Side-chain edits at a nanobody interface with a small secreted Colletotrichum protein

A surface made of strands and loops, mixing very small residues with aromatic and charged ones, poses a problem of both shape and polarity. A binder has to cover the nonpolar parts without crowding them, while supplying partners for exposed charges and backbone groups. The target here was a small secreted protein from the Colletotrichum orchidearum species complex, possibly a single domain of it, and the binder was a 115-residue nanobody. Every structure and binding outcome below was computed, and none was measured.

Target sequence: MHFTTLLPFLLTTASALKVAYYYDGGCKDHAVTPPNAPTKGTCYNYQWTNSNSAKITQCNPKAKRCGCAFYPEANCKGSAWLAHTDPGAANCASNWGHGFQSFACTEVY

Starting nanobody sequence: QVQLVESGGGLVQAGGSLRLSCAASGFTFPFYIIYWYRQAPGKEREWVAAIVSGDGNPEYADSVKGRFTISRDNAKNTVYLQMNSLKPEDTAVYYCYVLTPRDYWGQGTQVTVSA

Predicted structure:
């Protein structure tokens, strides 16, 4: 009797949204991956002053699309730069010379 | 409830201009992104432009950069798409869209650009 243990492919692998900060202005030279990326427009503070661009690196596979606003100040203050996963989008928020201190993201289902 | 009503479409000759409006209501999220999409006959919907609900920098698809301008009037809760230098390739139904956890689309507004 073969018991194929299907490890429950972990429903906990419903991936969180992931973003990354980059040293260059074109999302090429990876600087850091923030440990969290909350959704539903919740502001997340993550200071990395030595970055010039940011992008969405992972959208939840069940989501239709993701979008993020990246801010130069904490608490989602200041003028936002946008990244989103739609086809034809650059998916790179470029704030050359100022870095990002917070962001807010939404997943669409 | 989110409600989005597009208007301002019509028939225009190539090289002409139109301004689309999107009257929006029912938002409860602290930050949201507002989009314009378009869908030509027989094609998938494609993203055109985006703007954040507060202060921010608009984004544009490469095919419309320099010709289209997205803007927002917070007092009227209305988003606009100013379309200049229109081309026959811009012929489509245009939809406004708010990035929320629920997928919500209006009926759209038809733009037809003749040669």
């Amino acid at each position: 009797m073969h018991f194929t243990t299907l490890l429950p492919f972990l429903l906990t692998t419903a991936s969180a949204l992931k973003v990354a900060y980059y040293y260059d202005g074109g999302c090429k030279d990876h600087a850091v991956t923030p440990p969290n990326a909350p959704t539903k427009g919740t502001c997340y503070n993550y200071q990395w002053t030595n970055s010039n661009s940011a992008k969405i690196t992972q959208c939840n596979p069940k989501a239709k699309r993701c979008g993020c606003a990246f801010y130069p100040e904490a608490n989602c203050k200041g003028s936002a730069w946008l990244a989103h996963t739609d086809p034809g989008a650059a998916n790179c928020a470029s704030n050359w010379g100022h870095g990002f201190q917070s962001f807010a993201c939404t997943e669409v289902y | 409830q989110v409600q989005l009503v597009e208007s301002g479409g019509g028939l225009v000759q190539a090289g002409g201009s139109l301004r689309l409006s999107c009257a929006a209501s029912g938002f409860t999220f602290p930050f949201y992104i507002i989009y314009w999409y378009r869908q030509a006959p027989g094609k998938e919907r494609e993203w055109v432009a985006a703007i954040v609900s507060g202060d921010g920098n608009p984004e544009y698809a490469d095919s419309v950069k320099g010709r289209f301008t997205i803007s927002r009037d917070n007092a009227k809760n209305t988003v606009y798409l100013q379309m200049n230098s229109l081309k026959p390739e811009d012929t489509a139904v245009y939809y406004c869209y708010v990035l929320t956890p629920r997928d919500y689309w209006g009926q759209g507004t038809q733009v037809t650009v003749s040669a």

Residues were numbered sequentially along each chain, without an antibody numbering scheme. Edits always refer to the binder. Each mutant was made from and compared with the working design, the best sequence up to that point, which was initially the starting nanobody.

D55N, in CDR2, left the modelled interaction about as strong as before. The aspartate had hydrogen-bonded to target S79, whereas asparagine kept only the backbone pairing with target A80. Framework Y37 also lost its hydrogen bond to target R65, and W47 its packing on target D86. These contacts appeared dispensable here, but the edit offered no gain and was not kept.

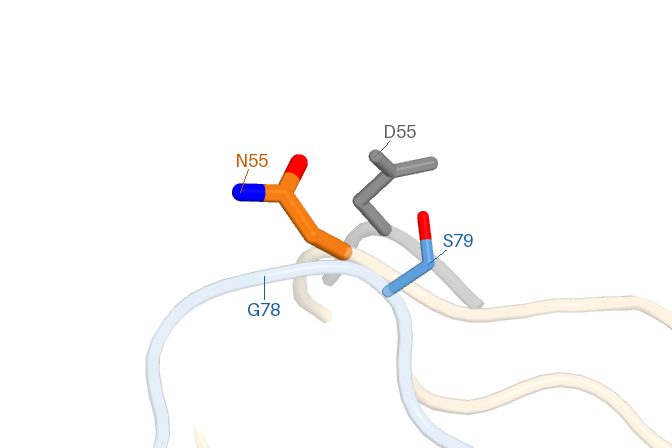
D55N near target G78 and S79, with the old side chain gray, the new one orange and target residues blue, as in all the close-ups. Throughout, dashed lines are the polar contacts of just the one model drawn; a bond that most other predictions lack is treated as absent in the text.

With V52L, also in CDR2, the modelled interaction got weaker. Valine had rested against target A69 and A80, and the leucine mutant could not be placed reliably on the target. The longer side chain may have fitted poorly among the neighbors it had in this design. Valine stayed.

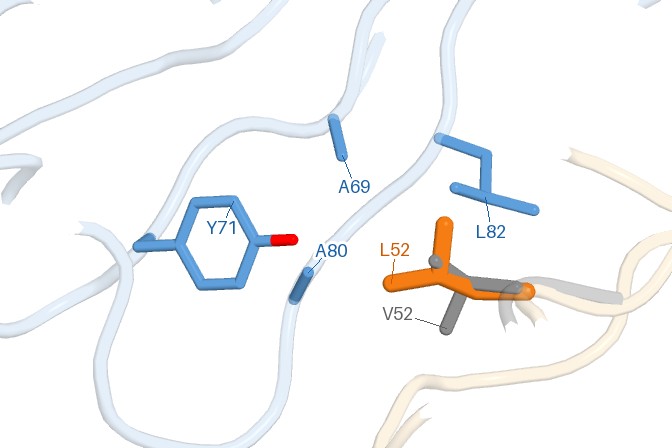
V52L with target A69, Y71, A80 and L82.

A50M was predicted to be severely damaging. This CDR2 alanine only grazed target L82, and methionine yielded no dependable binding geometry. A light contact need not mean spare room, and the larger side chain probably crowded the interface. The edit was discarded.

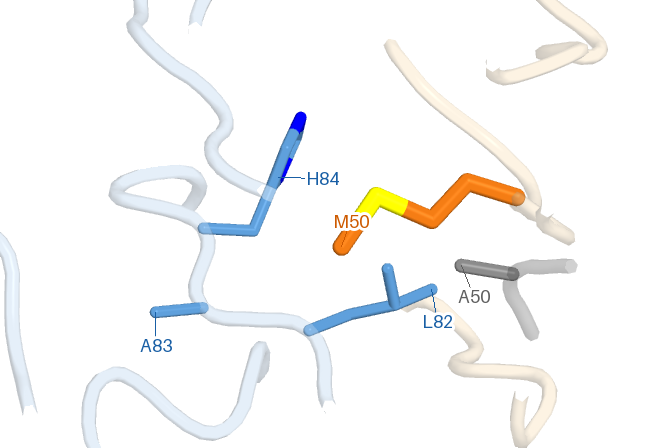
A50M beside target L82, A83 and H84.

Y32R, in CDR1, strengthened the modelled interaction. Tyrosine had made no consistent contact, while arginine brushed target G41, Y71, C76 and A104. Its long, flexible chain may have suited this edge of the site, although such faint contacts explained the gain only in part. This mutant became the working design.

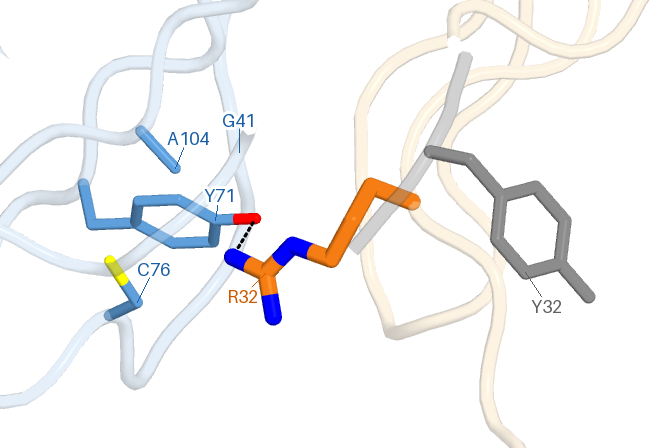
Y32R with target G41, Y71, C76 and A104.

Combining Y35G, D55Y and T100V made the modelled interaction much weaker. Glycine in CDR1 removed the ring that had lain against target H84. Tyrosine at 55 touched target S79 but gave up both the hydrogen bond to it and the backbone pairing with target A80. Valine in CDR3, like threonine, only skimmed target T106 to V108. Other losses included the bond from binder Y97 to target R65. No single edit could be blamed, and none was kept.

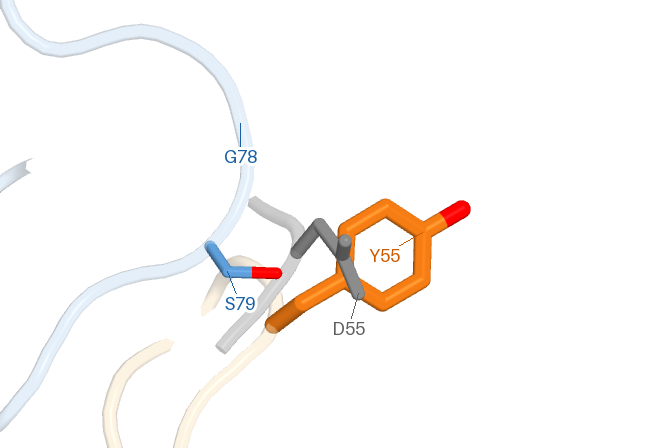
D55Y next to target G78 and S79.

For P101V, in CDR3, the prediction was a large loss of binding strength. Proline had packed against target K40 and T106 and paired through its backbone with target Y109, but valine retained only K40. Binder D103 also came away from target K64, although F31 gained contact with target C76. In this design, the rigid proline may have held the loop in position for those contacts, and it was retained.

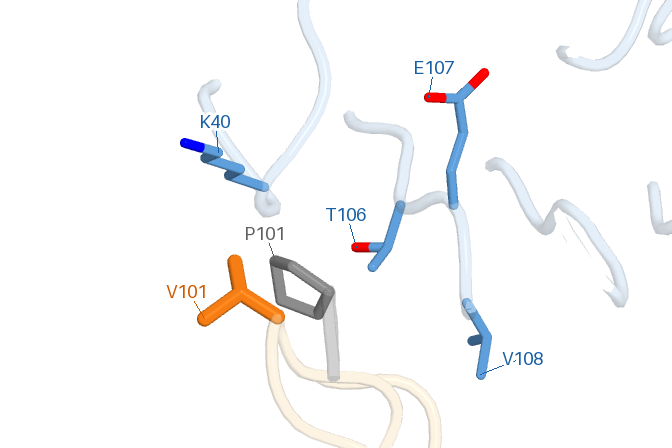
P101V with target K40, T106, E107 and V108.

The CDR1 edit F29D was predicted to be advantageous. Neither side chain touched the target consistently, but nearby binder F31 now packed against target G41, A69 and A104. Meanwhile binder I33, V52 and L99 lost packing on target C68, A80 and G67, respectively. The benefit was presumably indirect, perhaps a resettling of CDR1 that seated the F31 ring on small residues. F29D joined Y32R in the working design.

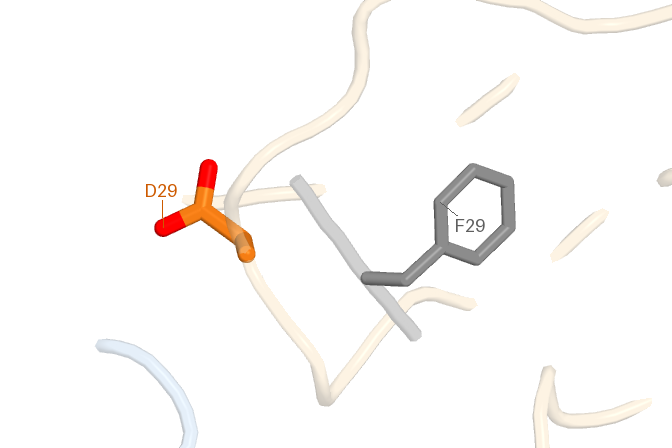
F29D with the two binders superposed and no target residue near enough to draw.

Together, F31Y, A50F and P101Y greatly weakened the modelled interaction. No convincing complex emerged. Binder F31 had covered target G41, A69 and A104 to T106, where an added hydroxyl might have been hard to accommodate. The other edits put large rings in place of an alanine near target L82 and H84 and a proline against target K40. Crowding at 50 would agree with A50M, but the effects were not separable, and all were dropped.

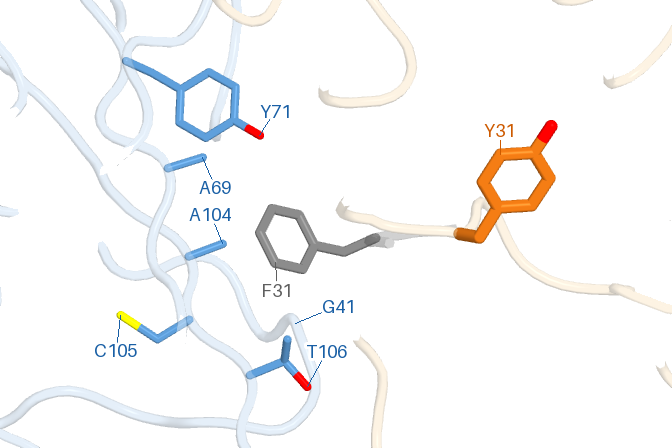
F31Y, with the binders superposed, among target G41, A69, Y71 and A104 to T106.

R102E was predicted to be tolerated, with no clear gain. Both side chains at this CDR3 position made only glancing contact with target V108. Indifference to a charge reversal suggested that the position faced mostly solvent. The working design kept arginine.

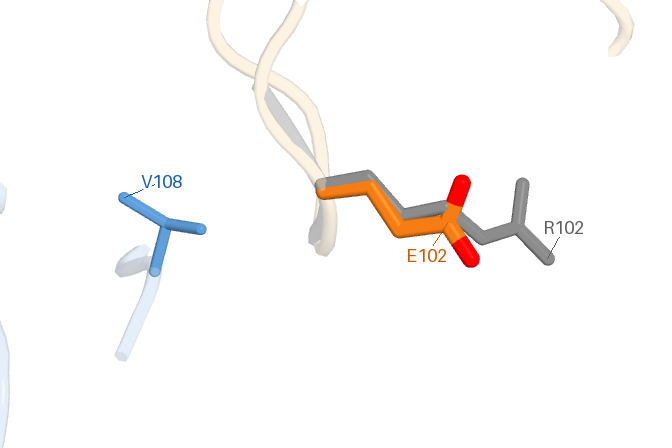
R102E near target V108.

The mutant carrying A50F, N57I and T100H showed a far weaker modelled interaction. Its placement was uncertain, so only the original contacts could be interpreted. Binder N57 in CDR2 had hydrogen-bonded to the backbone of target A80 and packed on target W81, and isoleucine has no polar side-chain group. Histidine added bulk where the T100 backbone bonded to target T106, and position 50 was again enlarged. Any of these could have contributed, and the set was rejected.

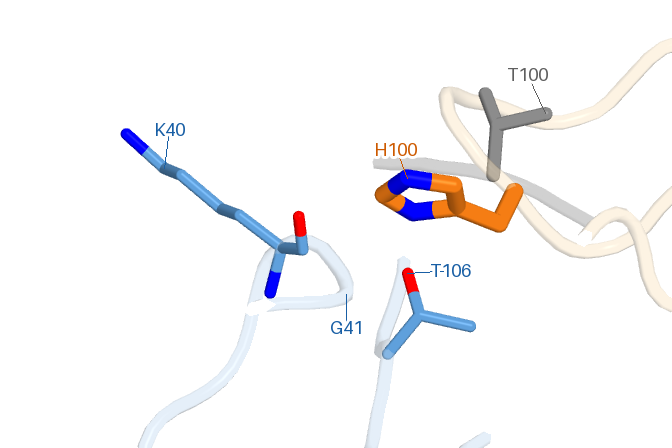
T100H, with the binders superposed, beside target K40, G41 and T106.

Y35N, G56P and L99N were jointly predicted to be highly damaging. The mutant found no trustworthy docking arrangement. Polar amides replaced the tyrosine against target H84 and the CDR3 leucine against target R65, C66, T106 and V108, plausibly costing nonpolar packing. Proline may also have strained the CDR2 backbone near target S79 and A80, where glycine had allowed more freedom. The working design was unchanged.

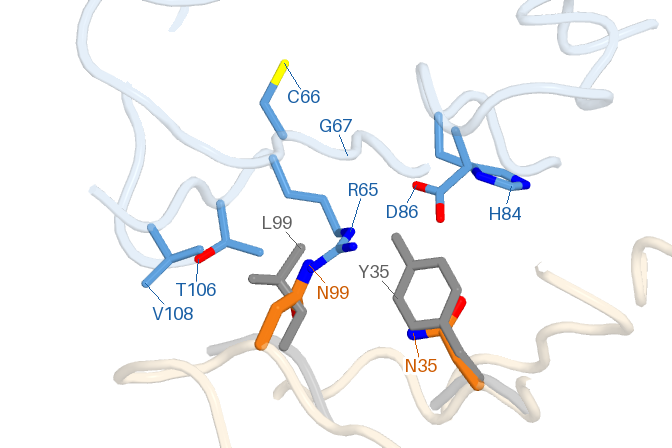
L99N and Y35N, with the binders superposed, near target R65 to G67, H84, D86, T106 and V108.

D103E, in CDR3, made little difference to the modelled interaction. In the working design, the aspartate packed on target V108 but lacked the salt bridges it had made at the start. The longer glutamate kept that packing and reached target K64 and R65. The acid suited these basic neighbors, yet the added bridges brought no predicted gain, and the edit was not adopted.

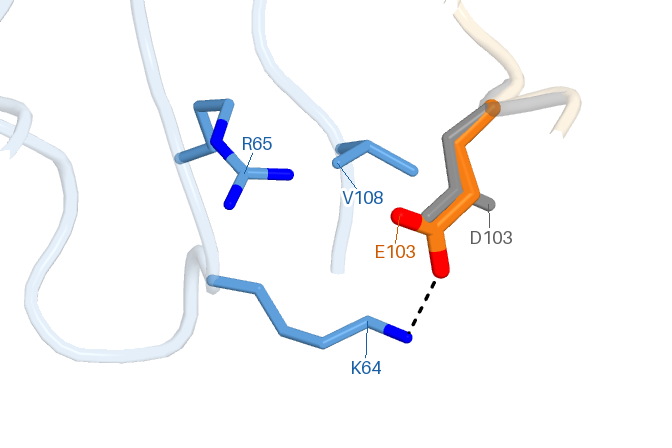
D103E with target K64, R65 and V108.

When I33T, A50Q and D103R were introduced, the modelled interaction got much weaker. The nanobody bound in a different orientation. CDR1 residue 33 left target G67 and L82 for T106, glutamine at 50 lay loosely by target K40, T106 and E107, and arginine at 103 met target N75 and C76. Repulsion from target K64 and R65, crowding at 50 or lost nonpolar packing at 33 could each have disfavored the original arrangement. None of the edits was carried forward.

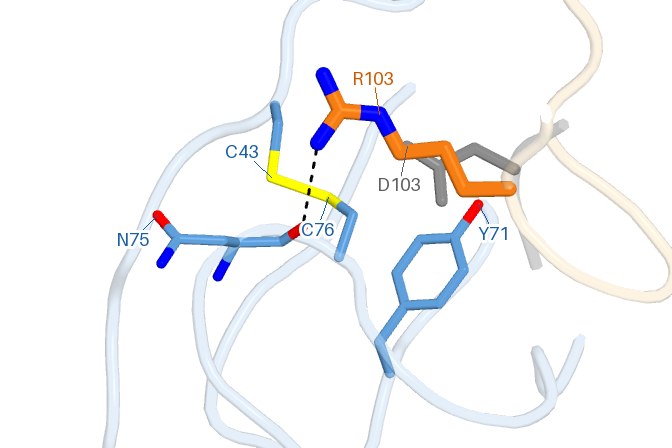
D103R, with the binders superposed, near target C43, Y71, N75 and C76.

On its own, D103Y was predicted to be very damaging. The aspartate had lain against target V108, and with tyrosine the complex was no longer well defined. A bulky, neutral ring probably matched the region around target K64 and R65 poorly, so aspartate remained.

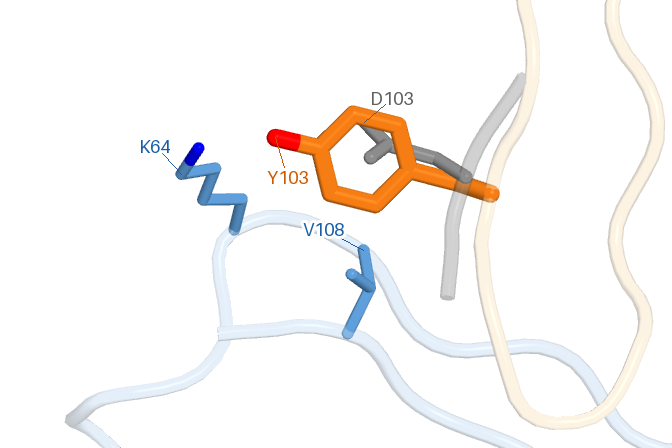
D103Y, with the binders superposed, beside target K64 and V108.

D55N with Y97R and T100V sharply reduced the modelled binding strength. In CDR3, Y97 had packed against and hydrogen-bonded to target R65. Arginine there formed a salt bridge with target D86 but brought a like charge close to R65, and binder L99 lost its packing on target R65 and C66. Asparagine at 55 lost the hydrogen bond to target S79, while valine at 100 preserved the backbone bond to target T106. Since D55N had been neutral earlier, Y97R was the likeliest cause, though it was not isolated. The mutant was set aside.

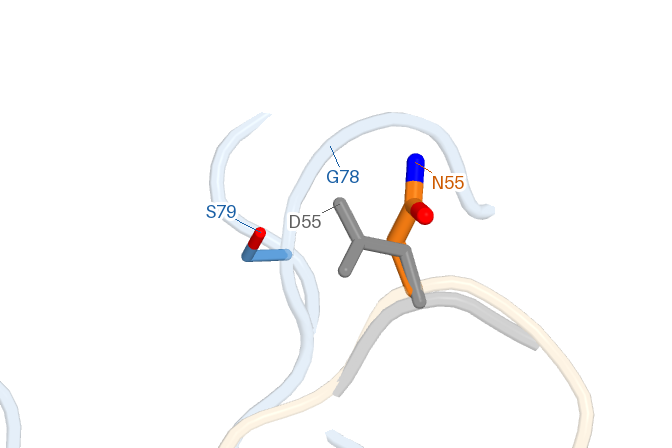
D55N alongside target G78 and S79.

With V52L, N57H and P101V combined, the modelled interaction got stronger. Leucine packed on target A69, Y71 and L82, whereas valine at 52 now only grazed the target. Histidine kept the asparagine's contacts with target A80 and W81 and added packing and a hydrogen bond to target S79. Valine at 101 touched target K40, as proline had. V52L and P101V had each been unfavorable alone in earlier designs, so their effects apparently depended on context. For example, proline had by now already lost its contacts with target T106 and Y109. No edit could be credited individually, and all three entered the working design.

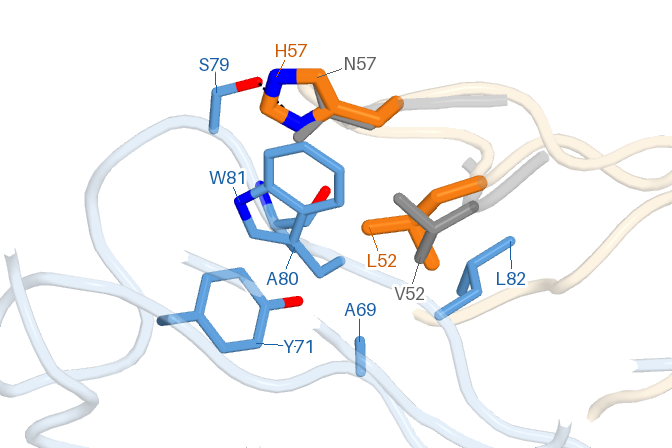
N57H and V52L with target A69, Y71 and S79 to L82.

D103N weakened the modelled interaction drastically. In the updated working design, aspartate again formed a salt bridge with target K64, and asparagine kept only the packing on target V108. Binder W47, Y97 and L99 also lost contacts with target D86, R65 and C66, respectively. Because the two side chains are nearly the same size, the result pointed to the importance of the negative charge. The edit was not kept.

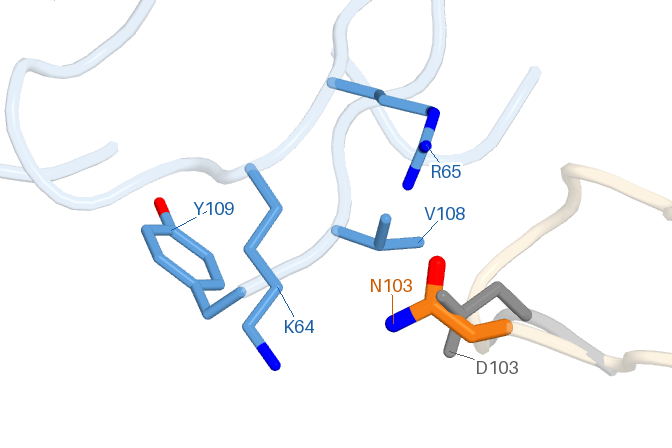
D103N with target K64, R65, V108 and Y109.

After I33L, the modelled interaction was essentially unchanged. Both isomers packed on target G67 and L82, suggesting that nonpolar bulk mattered more here than the position of the branch. Isoleucine was retained.

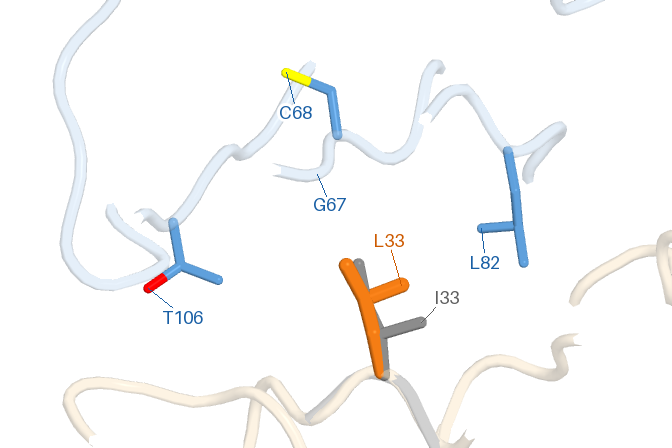
I33L among target G67, C68, L82 and T106.

V101T was predicted to be neutral. Threonine resembles valine in shape and packed on target K40 in the same way, with no evident benefit from its hydroxyl. Valine stayed in the working design.

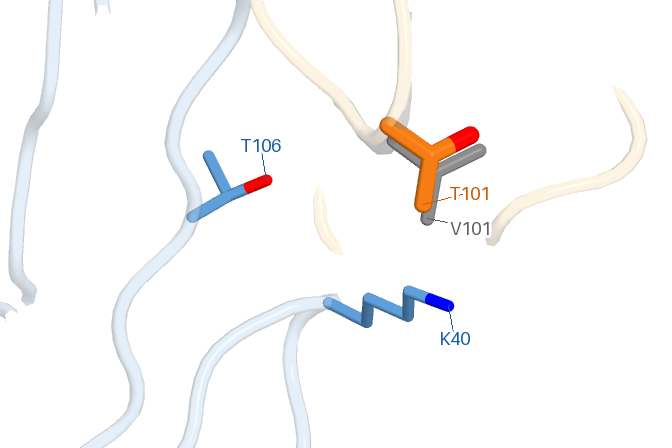
V101T near target K40 and T106.

The best design overall carried F29D, Y32R, V52L, N57H and P101V. Its interface was modelled with confidence, and its predicted interaction was far stronger than that of the starting nanobody.

Final nanobody sequence: QVQLVESGGGLVQAGGSLRLSCAASGFTDPFRIIYWYRQAPGKEREWVAAILSGDGHPEYADSVKGRFTISRDNAKNTVYLQMNSLKPEDTAVYYCYVLTVRDYWGQGTQVTVSA

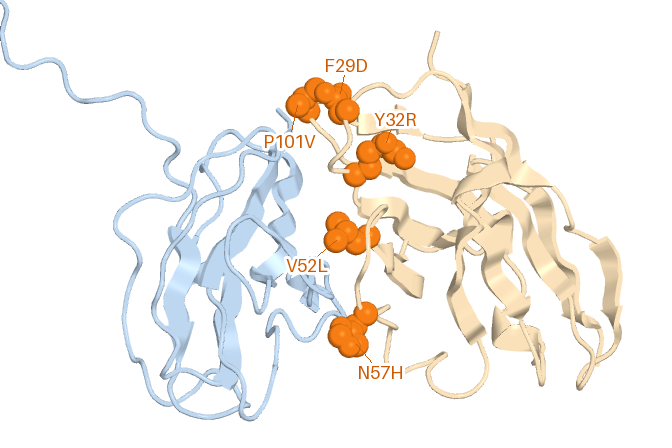
The final complex, with the target pale blue, the binder pale orange and side chains that differ from the start shown as orange spheres.

Overall, the predictions favored nonpolar side chains over the target's strands: binder F31 on target G41, A69 and A104 to T106, isoleucine or leucine at 33 on target G67 and L82, and L99 on target R65, C66, T106 and V108. Binder Y35 and W47 covered the target's H84 loop, while Y37 and Y97 hydrogen-bonded to target R65. CDR2 paired with the backbone of target A80, with L52 and H57 favored in the combination tested. Much of this rested on modelled contacts and combined edits. Single edits gave clearer support for an acid at binder 103, facing target K64 and R65, and for a small residue at 50.

Away from the core, the predictions favored aspartate at binder 29 and arginine at 32, and allowed either charge at 102 and valine or threonine at 101 in the final context. They argued against enlarging position 50, removing the negative charge at 103 and, less directly, placing a positive charge beside target R65 or stripping nonpolar bulk from 35 and 99. Edits at 52 and 101 had to be judged together with the rest of the sequence.